User: What surface does this nanobody cover on its target, a DUF371 domain-containing protein from Methanomicrobiales?

Target: MPRAVEQFSAFGHPEVTATHRTTFEITAEQHLSSSGNCIIAVRSEKGAVDLSDQFRELIRSPGCRLITELRCRDVEVTVTSSGSPNLLLDHQTDMVWRRSSFTCGRTIGLYSDYTAGMLPRELITLLKLGERLDITLIAELDPYPNENPEPCILPGLNLLIKE

Starting binder: QVQLQESGGGLVQPGGSLRLSCAASGFTISSFSNYWVRQAPEKGLEWVSTIRNGKGYTYYKDSVKGRFTVSRDNAKNTLYLQMNSLKPEDAAQYYCAAIGEINGDEVIYRGQGTQVTVSS

Predicted starting complex, target first:
């Protein structure tokens, strides 16, 4: 089964809150703004533009799954997302994982099963101390791809729609 | 201020047609990914169709492919759902939704819905 792997590091930051309900983000920039509640790590070695040609080709293939392994000290979280032919992957500093199907240059995964707010607080506590975050991205073809992944947006719609 | 307002619902016989509209104000609808979802009584929310931001690729639930067409009119800032060959199982409250990004934050908007009833 075709597969591509990216490994890189980033760092937590005292201003990390990780409360965003529909995304999380890793950025190469050095600081957070007060409105950056999706950012979990800064000083990333890679932005979306820095993914290898092999990884880019695979993650844009129909039916590609994106597995993201986040490790900080002894805490590990695995995030499952989908790739897409629509991914631009051209942002210089940022990578964003989305629960939705919205795409822009910094989007690297759609239909993600974790958002910033869903990540274990044990992980976020370590990241608030400035600890190193090790990231492994795995792009692999799903042998039984979901041809119509758009229903994955429904939980986000219920959580964020307010009266 | 942001608003999505659906209209165009009503009562139709099986095999009939309706066109739903979703007028957006306070943001540019084509800059967002746009969705039609529906909810029948005592059922969960069900995805129907998507038209994505940018190139406007469209996606449909299998049971509506070939019968429903999603589109946008950028000059009117309005999303549409053309529903043909309506079946009793299409009866539901239909909502439009938009997902996009403002100042680096993902936002989701949903209208209050419009009712589609299919009966003889």
């Amino acid at each position: 089964m075709p597969r591509a792997v990216e490994q890189f590091s980033a760092f937590g930051h005292p201003e990390v809150t990780a409360t965003h309900r529909t995304t999380f983000e890793i950025t190469a920039e050095q600081h957070l703004s007060s409105s950056g509640n999706c950012i979990i790590a800064v000083r990333s070695e890679k932005g979306a533009v820095d993914l290898s040609d092999q990884f880019r080709e695979l993650i844009r293939s129909p039916g590609c799954r994106l597995i993201t392994e986040l490790r900080c000290r002894d805490v590990e979280v695995t995030v499952t997302s989908s790739g897409s032919p629509n991914l631009l992957l051209d942002h210089q500093t940022d990578m964003v994982w989305r629960r939705s199907s919205f795409t822009c240059g910094r989007t690297i995964g759609l239909y993600s099963d974790y958002t910033a707010g869903m990540l274990p607080r044990e992980l976020i506590t370590l990241l608030k101390l400035g600890e190193r975050l090790d990231i492994t991205l795995i792009a692999e073809l799903d042998p039984y791809p979901n041809e119509n992944p758009e229903p994955c947006i429904l939980p986000g719609l219920n959580l964020l729609i307010k009266e | 201020q942001v608003q999505l307002q659906e209209s165009g619902g009503g009562l139709v016989q099986p095999g009939g047609s309706l066109r739903l509209s979703c007028a957006a104000s306070g943001f540019t609808i084509s800059s967002f990914s746009n969705y039609w979802v529906r909810q029948a009584p005592e059922k969960g929310l069900e995805w129907v169709s998507t038209i994505r931001n940018g190139k406007g690729y469209t996606y449909y639930k299998d049971s509506v492919k070939g019968r429903f067409t999603v589109s946008r009119d950028n000059a009117k800032n309005t999303l549409y759902l053309q529903m043909n060959s309506l079946k009793p199982e299409d009866a539901a409250q239909y909502y439009c939704a938009a997902i996009g990004e403002i100042n680096g934050d993902e936002v989701i908007y949903r209208g209050q819905g419009t009712q589609v009833t299919v009966s003889s």

Advisor: It covers a strand and loop running from target Arg98 through Phe102 to Arg106, plus a helical stretch bearing Glu150, Ile153, Leu154 and Leu157. Numbering is sequential along each chain, with no antibody scheme. All structures and outcomes here are computed, without experimental confirmation.

User: With Tyr35Asp+Arg52Lys in the binder, is predicted binding tightened or loosened?

Advisor: Loosened, by the look of the prediction. Tyr35 in CDR1 hydrogen-bonds to target Ser101 and touches Ile153, while Arg52 in CDR2 bonds to target Tyr111 and forms a salt bridge with Glu150. The variant has no reliable placement, and either mutation could be responsible.

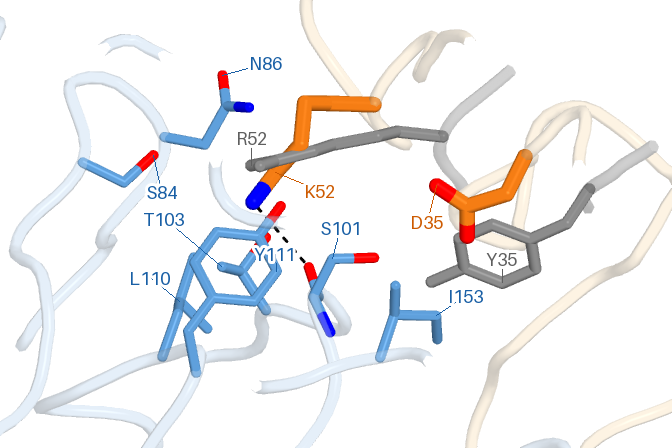
Tyr35Asp+Arg52Lys, with old side chains gray, new ones orange, and target residues including Ser101, Tyr111 and Ile153 blue. The close-ups each come from a single predicted structure, whose polar contacts are dashed; some don't hold up in repeat predictions, and the text doesn't count them.

User: Tighter or looser modelled binding after Tyr57Trp+Gly100Leu?

Advisor: Looser, as modelled. Tyr57 in CDR2 rests against target Asn86, and Gly100 in CDR3 grazes target Phe102. Both replacements add bulk, so crowding is plausible, but their contacts are uncertain.

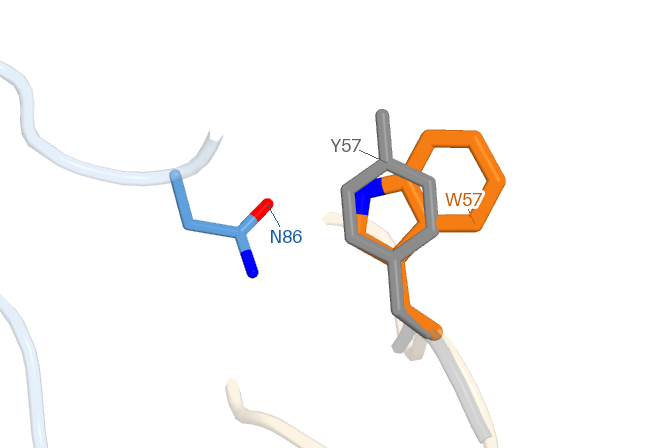
Tyr57Trp overlaid on the earlier pose, beside target Asn86.

User: Is Ile99Tyr+Glu106Gln expected to bind more tightly than the running best?

Advisor: No, less tightly in the prediction. In CDR3, Ile99 touches target Ser100 and Leu157, while Glu106 hydrogen-bonds to target Thr22 and Ser100 and pairs with Arg98. No dependable pose emerges; the lost charge, the bulkier ring or both may hurt.

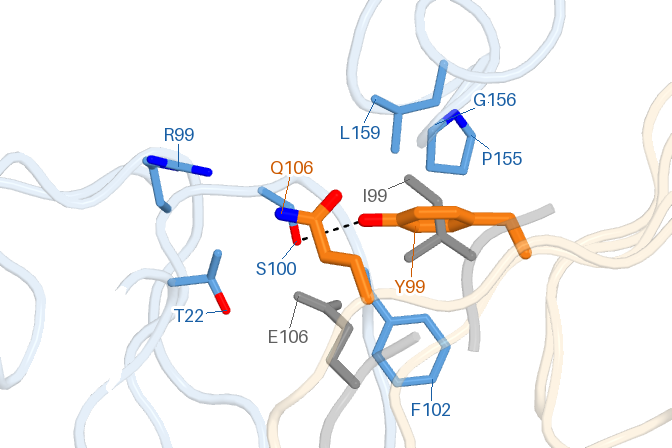
Ile99Tyr+Glu106Gln with target residues including Thr22, Ser100 and Phe102.

User: Imagine changing only Asn53Trp. How would affinity compare?

Advisor: Predicted affinity is lower. Asn53 in CDR2 lies against target Phe102 and hydrogen-bonds to the Thr103 backbone. Tryptophan probably cannot reproduce that compact polar fit, though its position is unresolved.

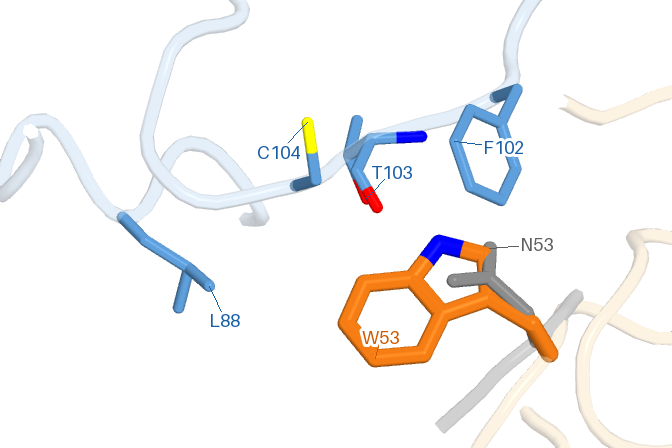
Asn53Trp overlaid on the earlier pose, with target Leu88, Phe102, Thr103 and Cys104.

User: Should Glu101Trp count as a predicted gain of binding?

Advisor: No, as a predicted loss. Glu101 in CDR3 forms salt bridges with target Arg98 and Arg106. The variant cannot be placed confidently, but a neutral ring would give up that charge pairing.

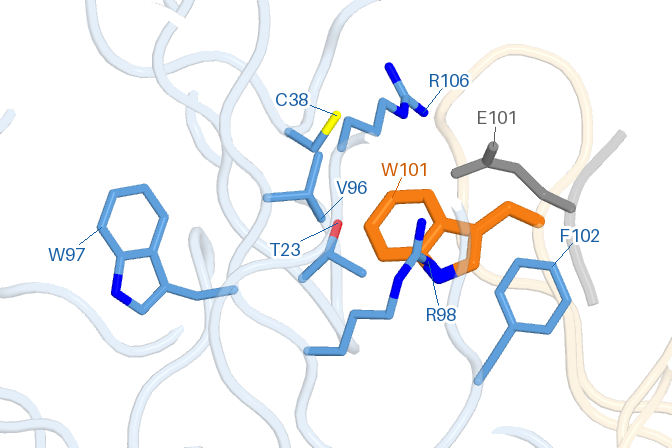
Glu101Trp overlaid on the earlier pose, with target residues including Arg98, Phe102 and Arg106.

User: Does Ala97Val tighten or loosen computed binding?

Advisor: Computed binding tightens, making this the running best. At the base of CDR3, valine keeps alanine's contact with target Leu157 and probably fills the hydrophobic space better. Binder Tyr95 also gains contact with target Ile161, and binder Arg110 a hydrogen bond to the target's Leu160 backbone.

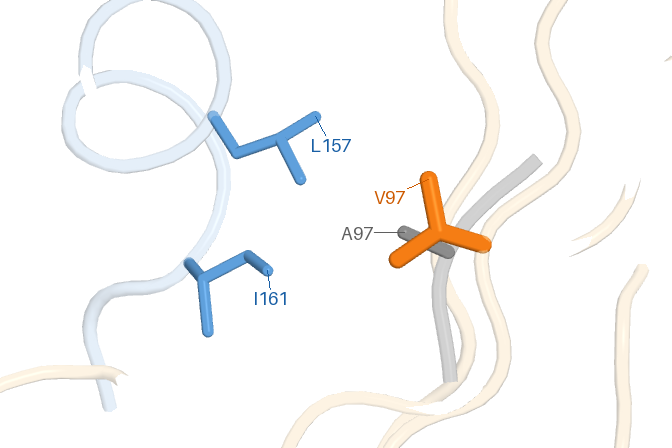
Ala97Val with target Leu157 and Ile161.

User: Tighter or looser after Phe32Leu?

Advisor: Much looser, the prediction says. Phe32 in CDR1 only brushes target Phe102, so direct contacts do not explain the loss. The ring may support the loop's shape, but there is no trustworthy variant pose to check.

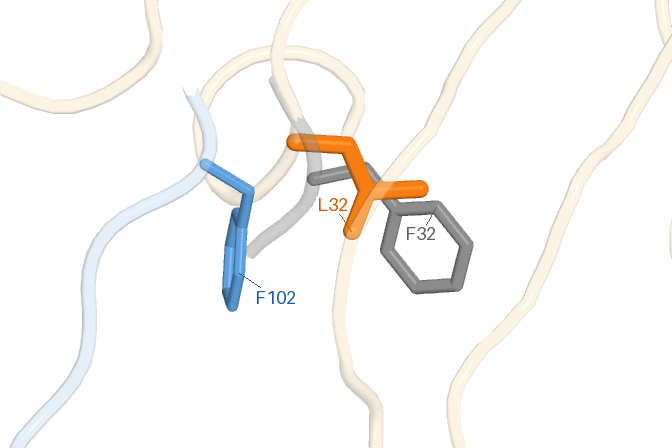
Phe32Leu with target Phe102.

User: Is Tyr35Trp+Tyr57Leu predicted to bind more tightly than the running best?

Advisor: No, it is expected to bind far less tightly. Tryptophan lacks the hydroxyl of binder Tyr35, a hydrogen-bond partner of target Ser101, and leucine replaces the ring lying against target Asn86. The new arrangement is uncertain, and the effects cannot be separated.

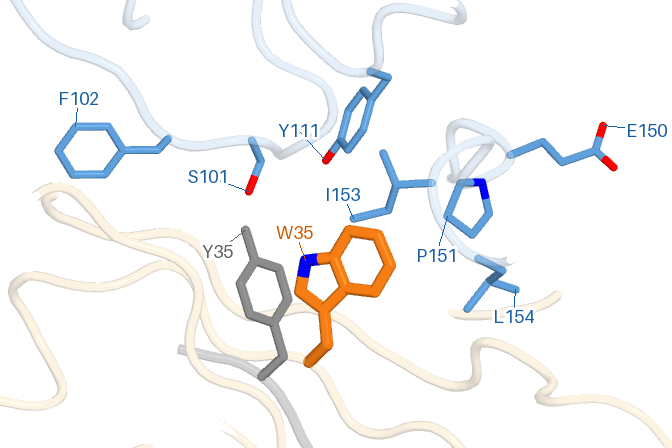
Tyr35Trp with target residues including Ser101, Phe102 and Ile153.

User: Suppose the only difference from the running best is Gly104Asp. How would affinity compare?

Advisor: Modelled affinity is higher, and the mutation is kept. This CDR3 position retains its backbone hydrogen bond to target Arg106 and now also nestles against that residue, while binder Arg52 picks up contact with target Ser101. An acid beside arginine plausibly outweighs repulsion from nearby target Asp94.

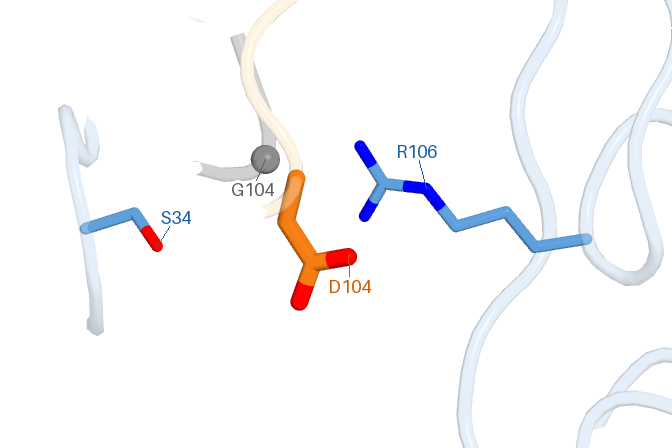
Gly104Asp with target Ser34 and Arg106.

User: Is Ser33Tyr a predicted gain-of-binding variant?

Advisor: No, predicted binding falls sharply. Ser33 in CDR1 sits against target Phe102. There may be no room for another ring, although the variant's contacts remain unknown.

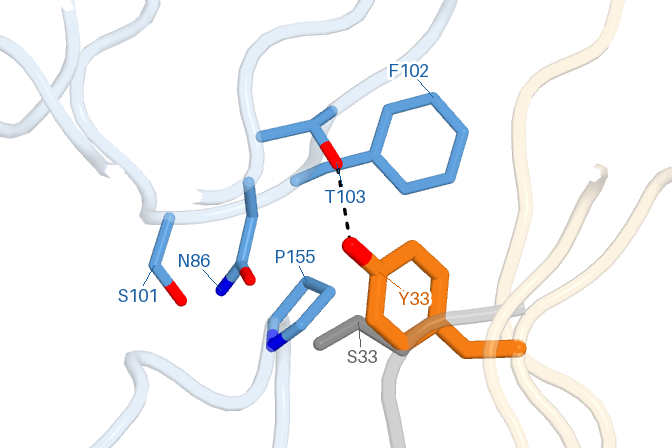
Ser33Tyr with target residues including Ser101, Phe102 and Thr103.

User: With Ser33Lys, is binding expected to tighten or loosen?

Advisor: It is expected to loosen greatly. Serine's contact with target Phe102 again gives way to an uncertain pose. Lysine and tyrosine differ chemically but are both much larger than serine, which suggests a size limit.

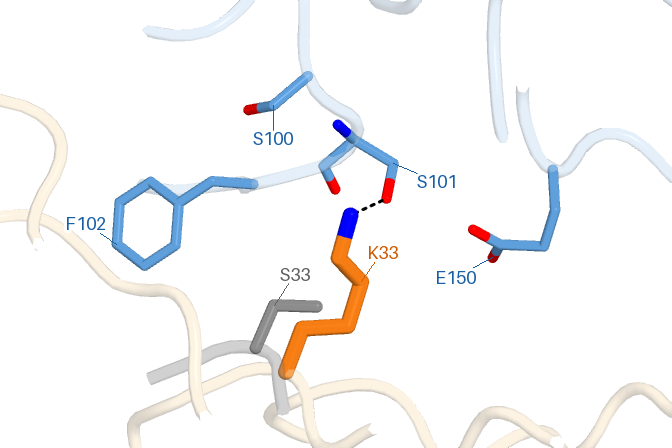
Ser33Lys with target Ser100, Ser101, Phe102 and Glu150.

User: Tighter or looser after Tyr35Leu?

Advisor: Far looser, as computed. Leucine still touches target Ile153 but cannot hydrogen-bond to Ser101. Binder Ser33 and Glu101 also lose packing against target Phe102 and Arg98, respectively, and a new salt bridge from binder Asp104 to target Arg106 does not compensate. Tyrosine's combination of ring and hydroxyl seems important.

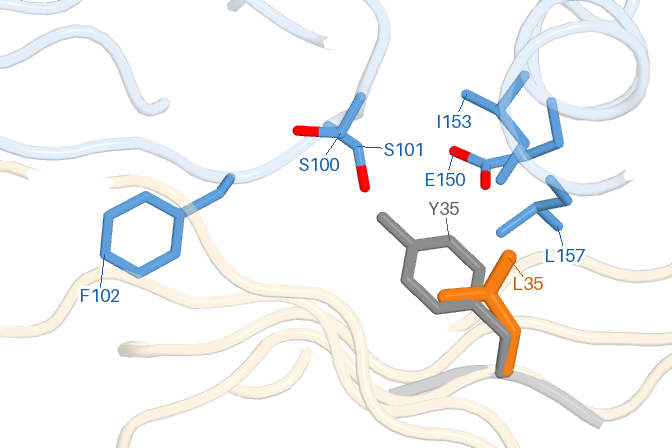
Tyr35Leu with target residues including Ser101, Phe102 and Ile153.

User: Is Asn53Asp modelled as binding more tightly than the running best?

Advisor: No, modelled binding is much weaker. Aspartate matches asparagine's size, but adds a charge and cannot donate a side-chain hydrogen bond to the target's Thr103 backbone. Without a reliable pose this is inference, but size alone seems insufficient here.

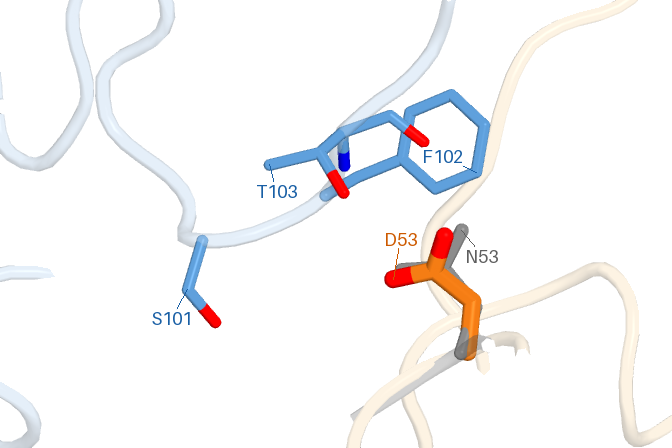
Asn53Asp overlaid on the earlier pose, with target Ser101, Phe102 and Thr103.

User: Picture the running best with Asp105Tyr. How would affinity compare?

Advisor: Predicted affinity rises, and the mutation carries forward. Asp105 in CDR3 only skims target His20 and Arg106. Tyrosine lies against target His20, Ser35 and Asn37 and hydrogen-bonds to Asn37, so a ring with a polar tip appears to suit these loops.

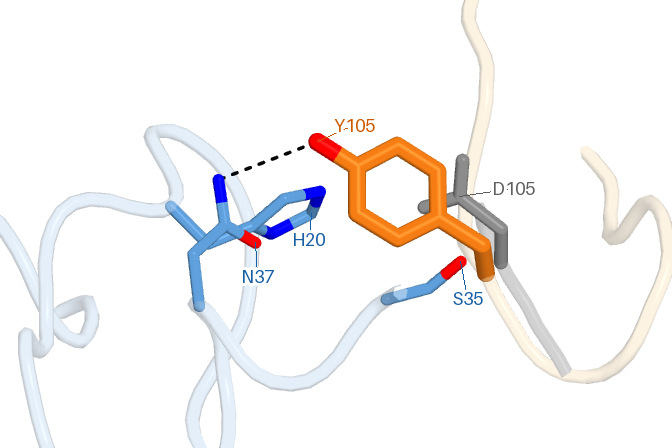
Asp105Tyr with target His20, Ser35 and Asn37.

User: Should Gly100Arg+Ile108Thr be considered a computed gain of binding?

Advisor: No, a large computed loss. In CDR3, arginine adds bulk near target Phe102, while threonine shrinks a hydrophobic side chain that meets target Leu157 and Leu160. Either could hurt, and the variant's placement is unclear.

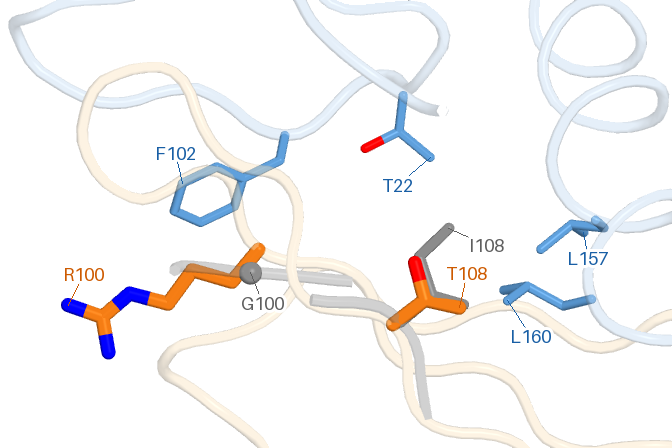
Gly100Arg+Ile108Thr overlaid on the earlier pose, with target Thr22, Phe102, Leu157 and Leu160.

User: With Tyr105His, is predicted binding tightened or loosened?

Advisor: Seemingly neither, so Tyr105 stays. Histidine gives up target Asn37 but still touches His20, and hydrogen-bonds to both His20 and the Ser35 backbone. The two polar rings apparently serve about equally well.

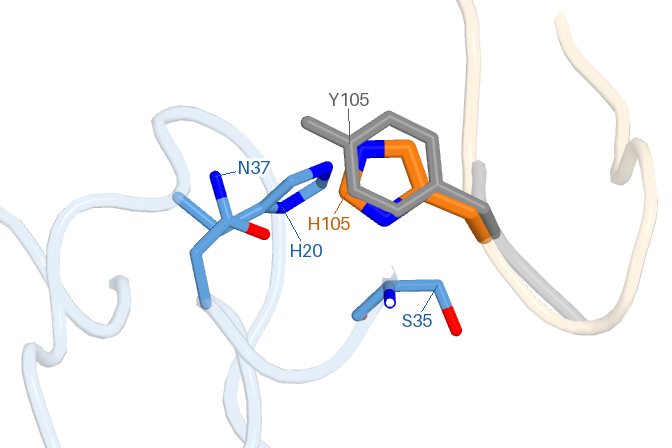
Tyr105His with target His20, Ser35 and Asn37.

User: Tighter or looser after Asn53His?

Advisor: Much looser in the prediction. Histidine can donate a hydrogen bond, but its ring may not fit where asparagine meets target Phe102 and Thr103. No convincing pose is available to confirm that.

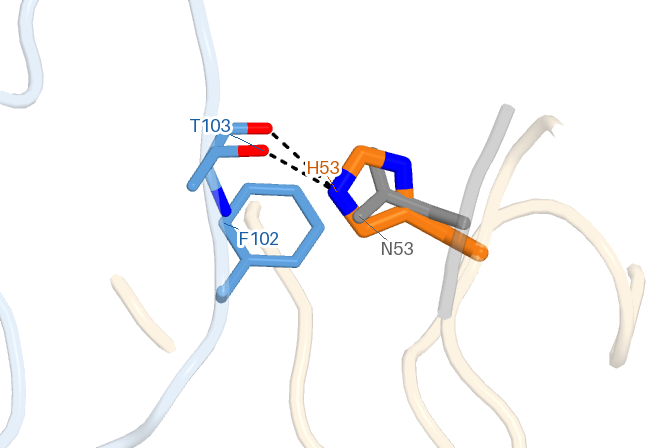
Asn53His with target Phe102 and Thr103.

User: Is Gly54Ile+Lys55Gly expected to bind more tightly than the running best?

Advisor: Yes, predicted binding is tighter, and both mutations are kept. Neither original CDR2 residue touches the target consistently. Ile54 now reaches target Asn86, Leu88 and Thr103, while Gly55 makes no lasting contact and binder Tyr60 loses its backbone hydrogen bond to target Asn148. New packing may help, as may glycine's flexibility, but neither mutation is tested alone.

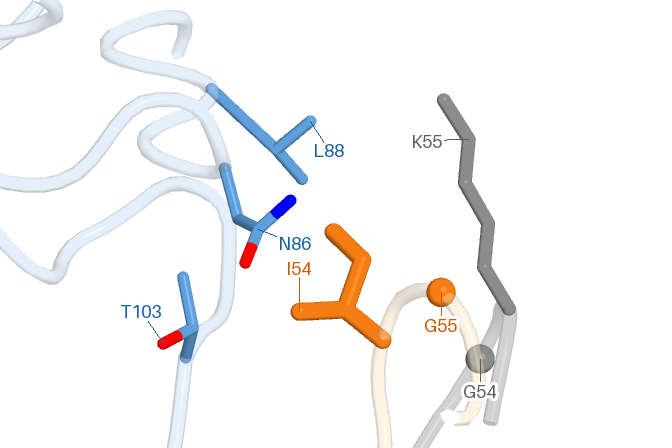
Gly54Ile+Lys55Gly with target Asn86, Leu88 and Thr103.

User: Which design is best overall?

Advisor: The one carrying Gly54Ile+Lys55Gly+Ala97Val+Gly104Asp+Asp105Tyr. It is predicted to bind far better than the start, with a confidently modelled interface.

Final binder: QVQLQESGGGLVQPGGSLRLSCAASGFTISSFSNYWVRQAPEKGLEWVSTIRNIGGYTYYKDSVKGRFTVSRDNAKNTLYLQMNSLKPEDAAQYYCVAIGEINDYEVIYRGQGTQVTVSS

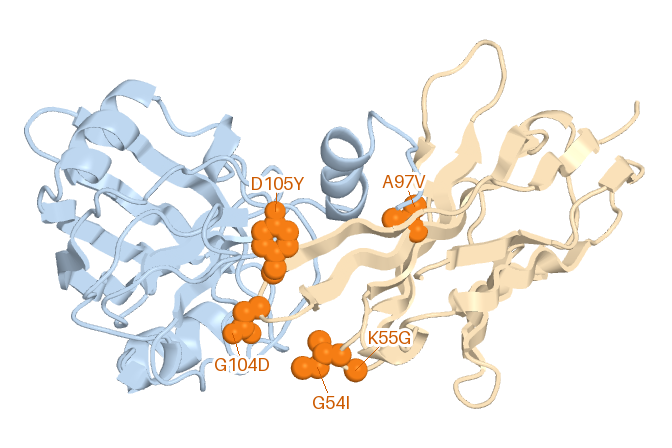
The whole final complex, with the target pale blue, the binder pale orange and side chains that differ from the start as orange spheres.

User: What does this target want from a binder?

Advisor: The predictions favor a close fit around target Ser101 to Thr103: a small residue at binder position 33, tyrosine at 35 and asparagine at 53, with Phe32 retained nearby. They also favor complementary charges, with binder Glu101, Asp104 and Glu106 facing target Arg98 and Arg106, and binder Arg52 facing target Glu150. The cases for Arg52 and Glu106 rest on contacts and paired mutations only.

Added packing is favored at particular binder positions: valine at 97 against target Leu157, tyrosine or histidine at 105 beside target His20, and isoleucine at 54, together with glycine at 55, near target Leu88. Binder Leu45, Trp47, Ile99 and Ile108 cover the hydrophobic side of the target's helical stretch.

The predictions argue against bulk at binder position 33, trading the acid at 101 for a large ring, and even modest-looking substitutions at 32, 35 or 53. Enlarging binder Gly100 is also suspect, though it is never tested alone.